# Antibody Fv Variants Against Phage Tail Protein X

Target, phage tail protein X: MRRVRSIAGDSVNLLLYRELECCDDASEQALWLLNPGLAEWGPVLPAGVWVALPEVDLKPVAPAPVSAWD

Starting antibody Fv, numbered sequentially along each chain: VH: EVQLVESGGGLVQPGRSLRLSCTASGFTLKNTFMSWVRQAPGKGLEWVAEILLVGVFSHTEYAESVKGRFTISRDDSKSIVYLQMNSLRTEDTALYYCTRTEPQHIPETMILTFYMDVWGKGTTVTVSS VL: DIQMTQSPSSVSASVGDRVTITCRASQSIDYNLNWYQQKPGKAPKLLIYAANKLQSGVPSRFSGSGSGTDFTLTISSLQPEDFASYFCQQDESDRYTFGGGTKVEME

Here is the predicted structure of the unmutated complex.
């Protein structure tokens, strides 16, 4: 999971756009869930705050059952 | 109360497979970081794998020693985390803990920390010929 | 991967003693260091996160300090329930690593 430091004046949307080239509602929601307490900085971040990024990934595949050869 | 209960451990021969389960209760598994940590007999702790699912995004990571052999997964509707262990080796013998990992921003230092605040009792895996 | 070197591997101490355990990272990990206590036959328990933050319910005799590569856990006055093994763990990278542990045992 990639982590980046904020630039002074970043919003969550600006950070998402700059780093991931996307800023849709799903990506923003995921960023807030990855970074509990980030909202305490307010809508604009100071420089140097570490932020975990929501990378586009595959949905988890349901675990395969243990095969009969086991 | 928050609990994690592991199951599925046992005695298996090298090269075989085993699947561990971790049942969570007392909290909603959805949108949480979950890990497996193991401890060989008389040894220290070794982190094994981590899984996070947030909305439609997922993230997994593995220790180098298990990468390509182990697969972590979850079923949030059943509140279960799994560890599929393939191509087992004798060095995989350990007590396997399920853990909840809590992310937190620390204002004073501007770091993001990830600490394991809830641990199960573990399930024992023995790989022996 | 970031290697965590913990020392000493064991210490013999008496109730009331001040105990100091150190942990060194192979590269700077900022404040991304956690401490766990493990009593025999039990699962680990979080004591300290972010190098110096005390987890809720942990007695104030436990404290952590350090940043970068060198970290210290201190027990100011050892109690009978503090005889246990202690582990540091870095979370600066997604591939967490633990120190080798320190066993604190009764003299």
């Amino acid at each position: 999971m990639r982590r980046v430091r904020s630039i002074a004046g970043d919003s969550v949307n600006l950070l998402l756009y700059r780093e991931l080239e996307c800023c849709d509602d799903a990506s923003e929601q995921a960023l807030w869930l990855l970074n509990p307490g980030l909202a305490e900085w307010g809508p604009v971040l100071p420089a140097g705050v570490w932020v975990a990024l929501p990378e586009v990934d595959l949905k988890p595949v349901a675990p395969a059952p243990v095969s009969a050869w086991d | 109360e928050v609990q994690l209960v592991e199951s599925g451990g046992g005695l298996v021969q090298p090269g075989r497979s085993l699947r561990l389960s971790c049942t969570a209760s007392g909290f909603t598994l959805k949108n949480t970081f979950m890990s497996w940590v193991r401890q060989a007999p008389g040894k220290g702790l070794e982190w094994v794998a981590e899984i996070l699912l947030v909305g439609v995004f997922s993230h997994t990571e593995y220790a180098e020693s298990v990468k390509g052999r182990f697969t972590i997964s979850r079923d949030d509707s059943k509140s279960i985390v799994y560890l599929q262990m393939n191509s087992l080796r004798t060095e995989d013998t350990a007590l396997y803990y399920c853990t909840r990992t809590e992310p937190q921003h620390i204002p004073e230092t501007m770091i993001l920390t990830f600490y394991m605040d809830v641990w199960g009792k573990g399930t024992t895996v023995t790989v022996s010929s | 991967d970031i290697q965590m070197t913990q020392s000493p591997s064991s210490v013999s101490a008496s109730v009331g003693d001040r105990v100091t355990i150190t942990c060194r990272a192979s590269q700077s990990i900022d404040y991304n260091l956690n401490w766990y206590q493990q009593k025999p036959g039990k699962a680990p328990k979080l004591l300290i996160y972010a190098a110096n933050k005390l987890q809720s319910g942990v007695p104030s005799r436990f404290s952590g300090s350090g940043s970068g590569t060198d970290f210290t856990l201190t027990i100011s006055s050892l109690q009978p329930e503090d005889f246990a093994s202690y582990f540091c763990q870095q979370d600066e990278s997604d591939r967490y690593t633990f120190g080798g542990g320190t066993k604190v045992e009764m003299e």

All structures and mutational effects described here are computational predictions, not experimental measurements.

## 1. Heavy-chain M110E/F114Q

The CDR-H3 double mutation M110E/F114Q is predicted to destabilize the complex severely. In the starting design, heavy-chain Met110 rests against target Trp41, Gly48 and Val49 and shares a backbone hydrogen bond with Trp50, while heavy-chain Phe114 lies against target Met1 and Arg3. The mutant cannot be placed reliably, plausibly because polar groups replace both hydrophobic side chains, though their effects cannot be separated. The starting design remains the incumbent.

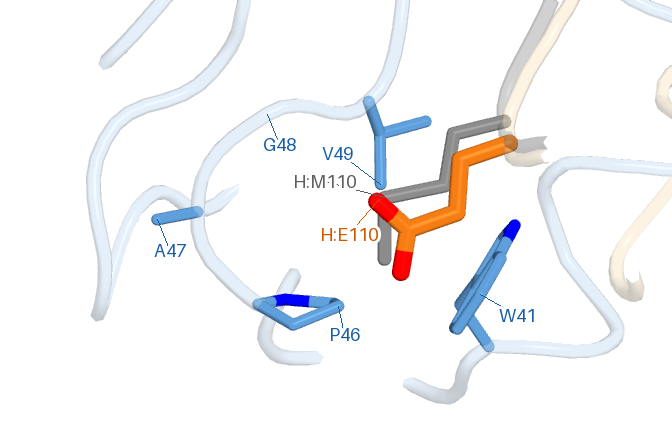
Heavy-chain M110E, with the old side chain in gray, the new one in orange, and target residues including Trp41, Gly48 and Val49 in blue. Only one of the repeated predictions is pictured each time, with dashes for its possible hydrogen bonds; the description keeps to bonds found in a majority of the models.

## 2. Heavy-chain M110D

M110D alone makes the antibody far less likely to bind, by the model. No dependable binding geometry emerges. Aspartate is short and charged, and probably costly to bury against target Trp41 and Val49.

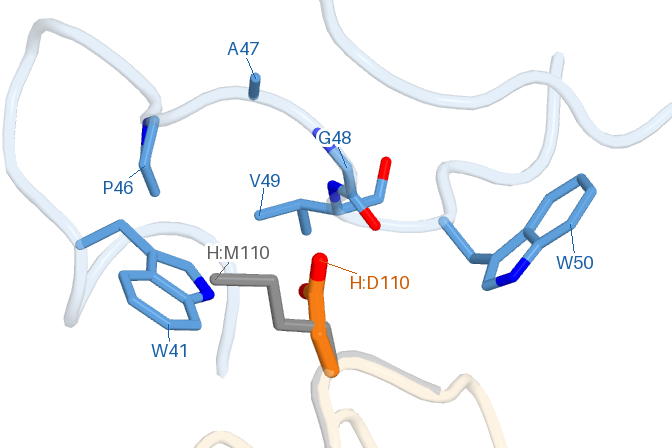
Heavy-chain M110D, superimposed on the earlier pose, near target Trp41, Val49 and Trp50.

## 3. Light-chain D30S/D91L

A large destabilization is predicted for D30S/D91L. In the incumbent, light-chain Asp30 in CDR-L1 only grazes target Trp50, and light-chain Asp91 in CDR-L3 hydrogen-bonds through its backbone to target Arg3. These contacts depend little on the side chains and do not explain why the mutant's placement becomes uncertain.

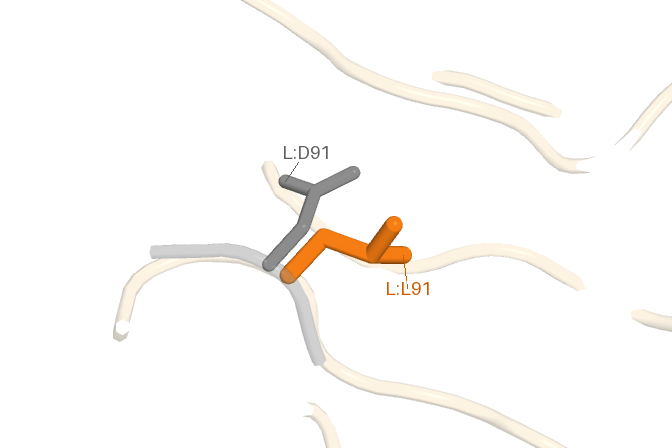
Light-chain D91L, with no target residue near enough to draw.

## 4. Heavy-chain M110G

M110G is predicted to destabilize the complex, though less than aspartate does. Glycine removes the side chain that covers target Trp41, Gly48 and Val49, and the model finds no convincing arrangement. Leaving this patch bare appears harmful, and placing a negative charge on it more so.

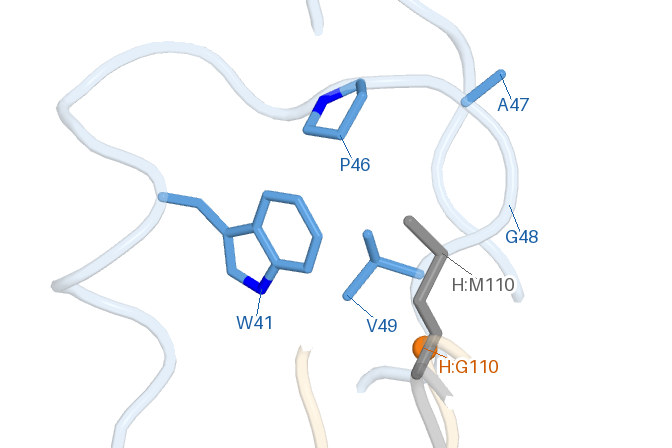
Heavy-chain M110G beside target Trp41, Gly48 and Val49.

## 5. Light-chain D94M

The CDR-L3 mutant D94M is less likely to bind, by the model. Light-chain Asp94 forms a salt bridge with target Arg3, and also touches target Met1 and hydrogen-bonds to its backbone. Methionine cannot reproduce the carboxylate's polar interactions, which may be why the mutant lacks a well-defined pose.

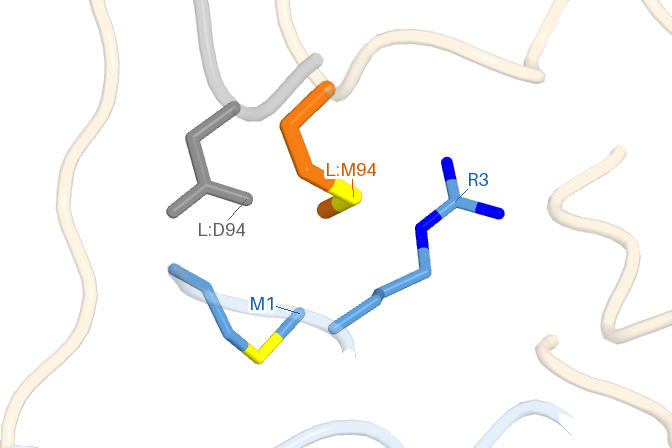
Light-chain D94M with target Met1 and Arg3.

## 6. Heavy-chain P107I

P107I, in CDR-H3, is predicted to stabilize the complex. Heavy-chain Pro107 scarcely reaches target Trp41, whereas isoleucine sits against both Glu40 and Trp41 in a target helix. The larger branched side chain probably buries more of the indole ring and the glutamate's aliphatic stem. This mutant becomes the incumbent.

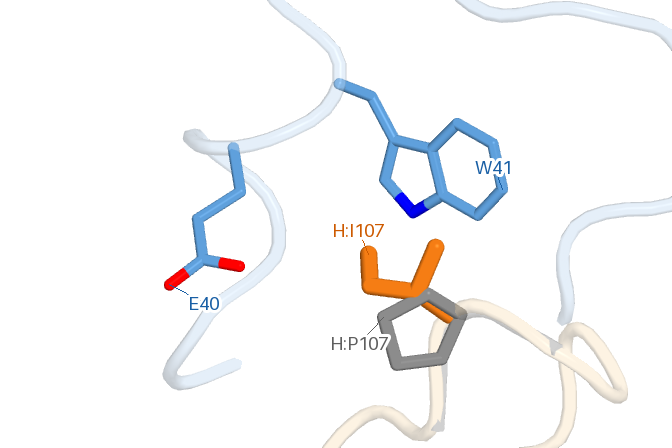
Heavy-chain P107I with target Glu40 and Trp41.

## 7. Heavy-chain P103M

By the model, the CDR-H3 mutation P103M lowers the likelihood of binding. Heavy-chain Pro103 meets Pro36 in a target loop, but methionine contacts target Leu34 instead, and heavy-chain Phe33 loses its own contact with that leucine. A new backbone hydrogen bond from light-chain Ser93 to target Arg3 apparently does not compensate. Proline is retained.

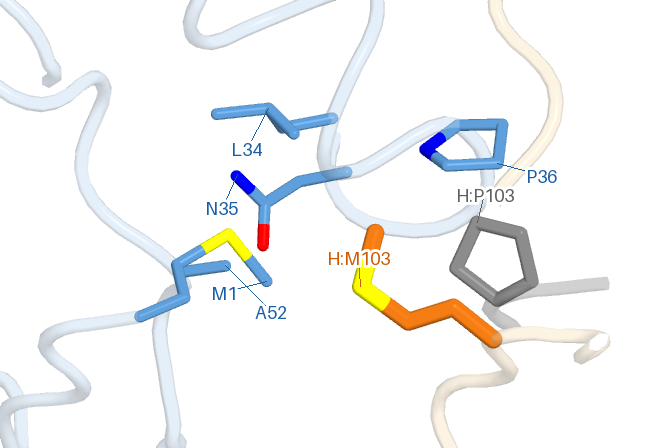
Heavy-chain P103M near target Leu34, Asn35 and Pro36.

## 8. Heavy-chain M110V

M110V makes the antibody more likely to bind, by the model. Valine keeps the nonpolar contacts with target Trp41 and Val49 but gives up Gly48 and the backbone bond to Trp50. The pose shifts: heavy-chain Ser58 and Gln104 gain hydrogen bonds to the backbones of target Asp57 and Pro36, respectively, and heavy-chain His105 settles against that proline. The benefit may come from this repositioning, which a compact hydrophobic residue seems to permit. The incumbent now carries P107I/M110V.

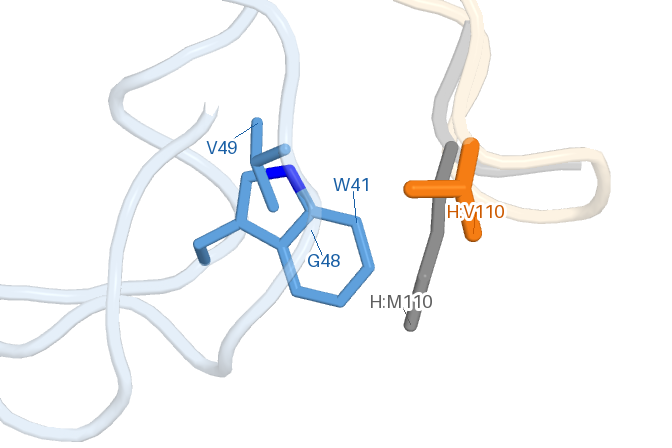
Heavy-chain M110V, with the old binder superimposed on the new pose, beside target Trp41, Gly48 and Val49.

## 9. Heavy-chain H59V

H59V, in CDR-H2, is predicted to destabilize the complex strongly. In the incumbent, heavy-chain His59 lies against target Met1 and hydrogen-bonds to its backbone. Valine has neither the reach nor the polar atoms of the imidazole, a likely reason that no reliable complex is obtained.

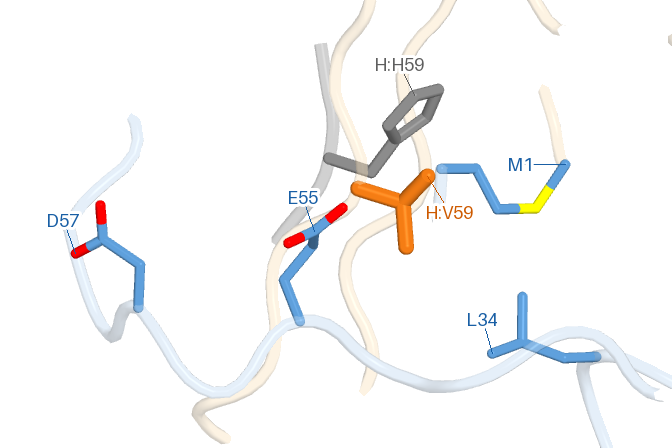
Heavy-chain H59V among target Met1, Leu34, Glu55 and Asp57.

## 10. Heavy-chain H105W

The model rates the CDR-H3 mutant H105W much less likely to bind. Heavy-chain His105 fits along target Asn35, Pro36, Gly37 and Leu38, with a hydrogen bond to Asn35 and a backbone-to-backbone bond with Pro36. Tryptophan is probably too bulky for this close fit, and the binding mode becomes uncertain.

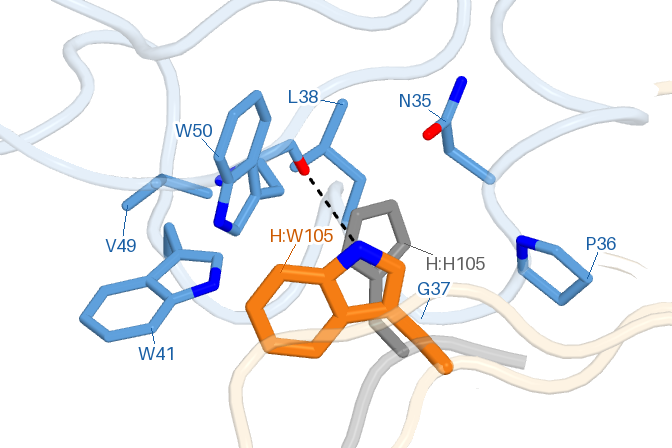
Heavy-chain H105W beside the target segment from Asn35 to Leu38.

## 11. Light-chain S93Y

S93Y, in CDR-L3, leaves predicted stability essentially unchanged. Serine and tyrosine alike only brush target Arg3, so the ring seems to add little. Elsewhere, heavy-chain Ser58 loses a hydrogen bond to target Asp57 and heavy-chain Phe114 loses its packing against target Met1, at no evident cost. The mutation is not carried forward.

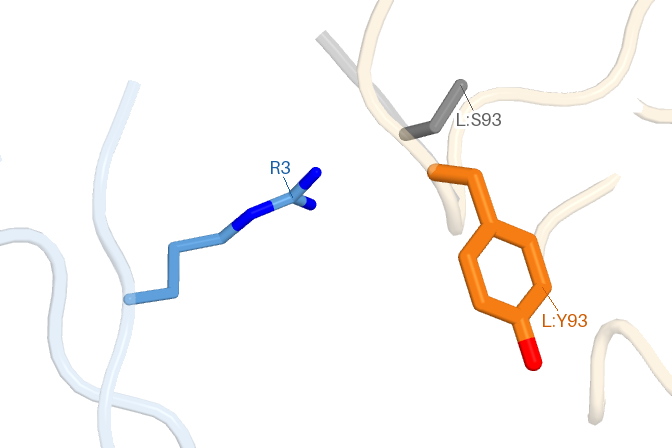
Light-chain S93Y with target Arg3.

## 12. Heavy-chain S58L/H105N

Together, S58L/H105N are predicted to destabilize the complex greatly. Heavy-chain Ser58, in CDR-H2, bonds to the backbone of target Asp57 through both its main chain and its hydroxyl, a group leucine lacks. Asparagine can hydrogen-bond like heavy-chain His105 but has no ring to lay along target Asn35 to Leu38. The mutant has no trustworthy pose, and this pair alone cannot show which mutation is responsible.

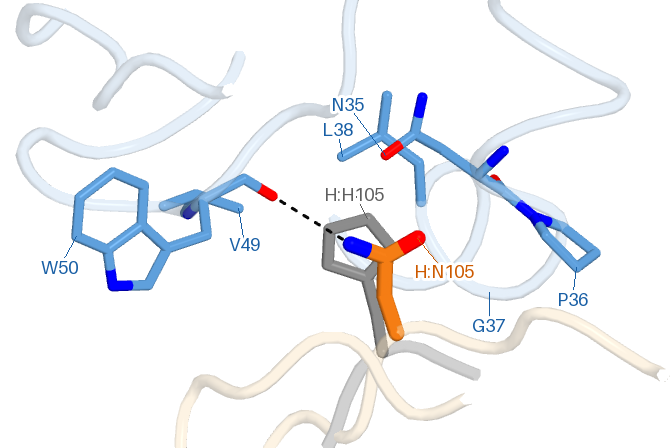
Heavy-chain H105N near target Asn35, Pro36, Gly37 and Leu38.

## 13. Heavy-chain Q104I

With Q104I in CDR-H3, modelled binding becomes far less likely. Isoleucine touches target Pro36 but cannot make glutamine's hydrogen bond to its backbone, and heavy-chain His105 loses its packing against the same proline. A hydrophobic contact appears to be a poor exchange for a directional bond that may position the loop.

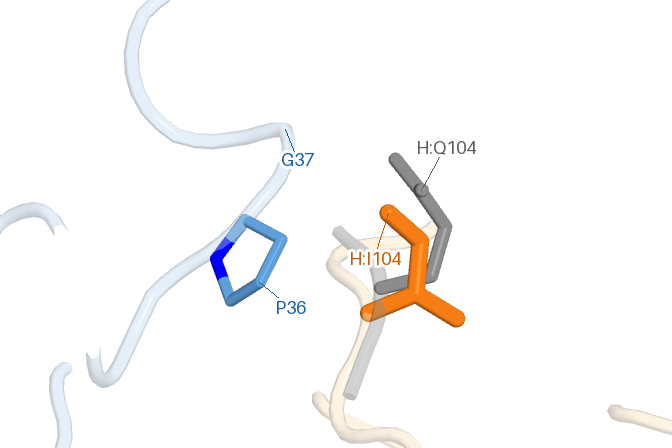
Heavy-chain Q104I with target Pro36 and Gly37.

## 14. Heavy-chain V110T

V110T is predicted to destabilize the complex sharply. Threonine has nearly valine's shape but replaces a methyl with a hydroxyl beside target Trp41 and Val49, and the antibody can no longer be positioned with confidence. This points to polarity as the problem, consistent with the aspartate mutant.

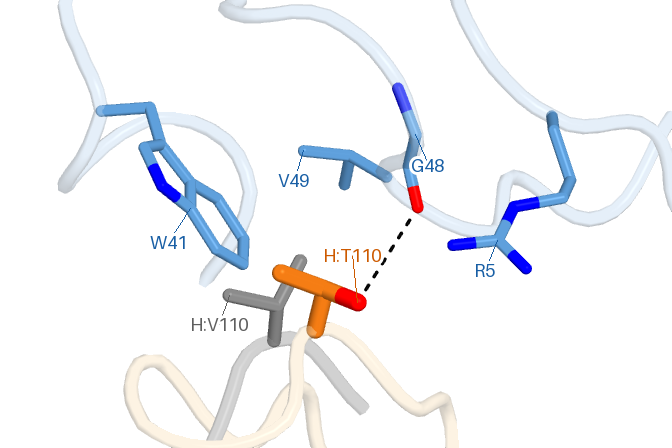
Heavy-chain V110T among target Arg5, Trp41, Gly48 and Val49.

## 15. Light-chain D91N

The D91N mutant is much less likely to bind, by the model. Asparagine could preserve the backbone hydrogen bond from light-chain Asp91 to target Arg3, yet no credible pose results. The contacts do not explain this, although the charge might support the loop or attract the arginine from a distance.

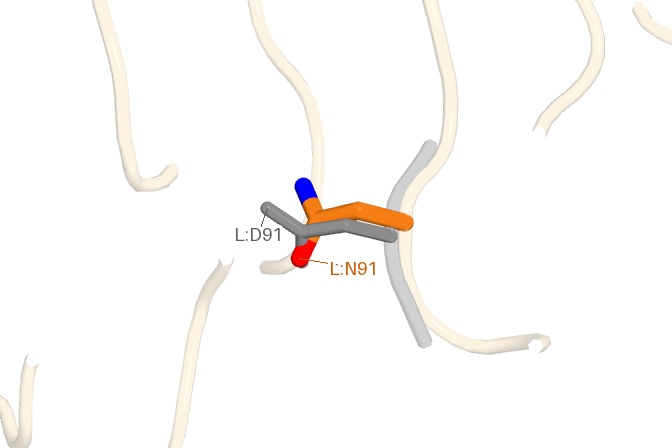
Light-chain D91N, with no target residue within drawing range.

## 16. Heavy-chain V110L/F114I

The model predicts a large destabilization for V110L/F114I. Heavy-chain Leu110 recovers methionine's contacts, including target Gly48 and the Trp50 backbone, while heavy-chain Ile114 hardly reaches target Met1 and Arg3. As the pose shifts, heavy-chain His105 and Leu112 gain hydrogen bonds to target Trp50 and Arg3, respectively. However, heavy-chain Ser58 loses a bond to target Asp57, and heavy-chain Gln104 and His105 lose theirs to target Pro36. The longer leucine, the missing aromatic ring or both could be responsible.

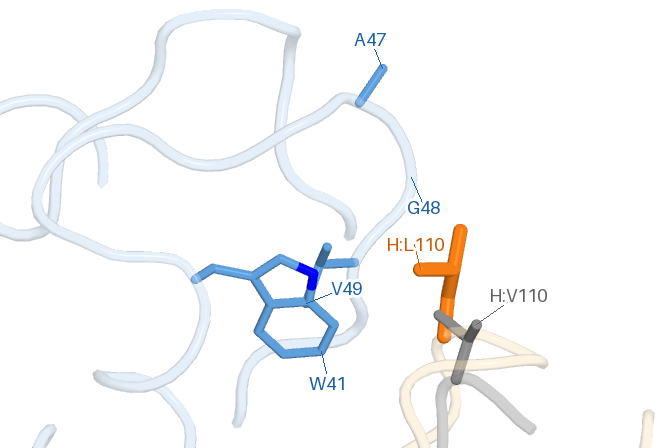
Heavy-chain V110L beside target Trp41, Ala47, Gly48 and Val49.

## 17. Heavy-chain L52I/S58L

The CDR-H2 pair L52I/S58L is predicted to stabilize the complex. Heavy-chain residue 52 switches from target Leu34 to Met1, and heavy-chain Leu58 gives up serine's bonds to target Asp57 without finding a steady partner. In the shifted pose, heavy-chain Val54 gains contacts with target Leu33 and Leu34. Heavy-chain Phe57 leaves target Ser27 and Ala30 and reaches target Met1, which heavy-chain Phe33 releases.

Better hydrophobic packing may outweigh the lost bonds, but neither mutation can be credited alone. The tolerance of S58L here suggests that H105N is the main liability in mutant 12. L52I/S58L joins the incumbent.

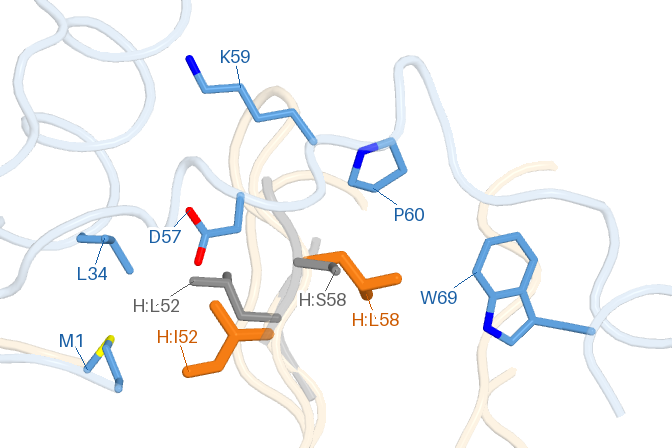
Heavy-chain L52I/S58L with target residues including Met1, Leu34 and Asp57.

## The final design and what the target favors

The best design carries heavy-chain L52I/S58L/P107I/M110V and an unchanged light chain. Its interface is confidently predicted, and by the model it is far more likely to bind than the starting antibody.

Final sequence: VH: EVQLVESGGGLVQPGRSLRLSCTASGFTLKNTFMSWVRQAPGKGLEWVAEIILVGVFLHTEYAESVKGRFTISRDDSKSIVYLQMNSLRTEDTALYYCTRTEPQHIIETVILTFYMDVWGKGTTVTVSS VL: DIQMTQSPSSVSASVGDRVTITCRASQSIDYNLNWYQQKPGKAPKLLIYAANKLQSGVPSRFSGSGSGTDFTLTISSLQPEDFASYFCQQDESDRYTFGGGTKVEME

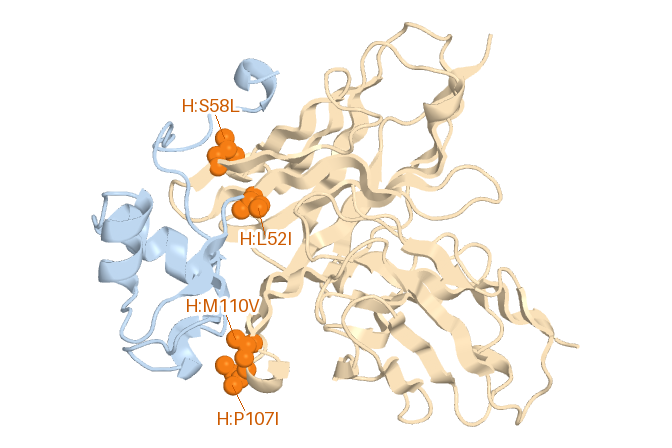
The final complex, with the target pale blue, the antibody pale orange and the side chains that differ from the start as orange spheres.

The predictions favor a CDR-H3 that covers the area around target Trp41 with branched hydrophobic side chains: isoleucine at heavy-chain 107 and compact valine at 110. Along target Asn35 to Leu38, they favor close fit and hydrogen bonding, supplied by heavy-chain Pro103, Gln104 and His105. Target Leu33, Leu34 and Met1 suit a nonpolar cluster of heavy-chain Phe33, Ile52, Val54 and Phe57. At the target's N-terminus, the model prefers heavy-chain His59 against Met1 and acidic light-chain Asp94 against Arg3. Aromatic heavy-chain Phe114 spans both target residues, although no mutant isolates its contribution.

The predictions disfavor acidic or hydroxyl-bearing residues and glycine at heavy-chain 110, added bulk at heavy-chain 103 and 105, and hydrophobic replacements for the hydrogen-bonding side chains at heavy-chain 59 and 104 or light-chain 94. They also favor keeping light-chain Asp91, even though it contacts the target only through its backbone.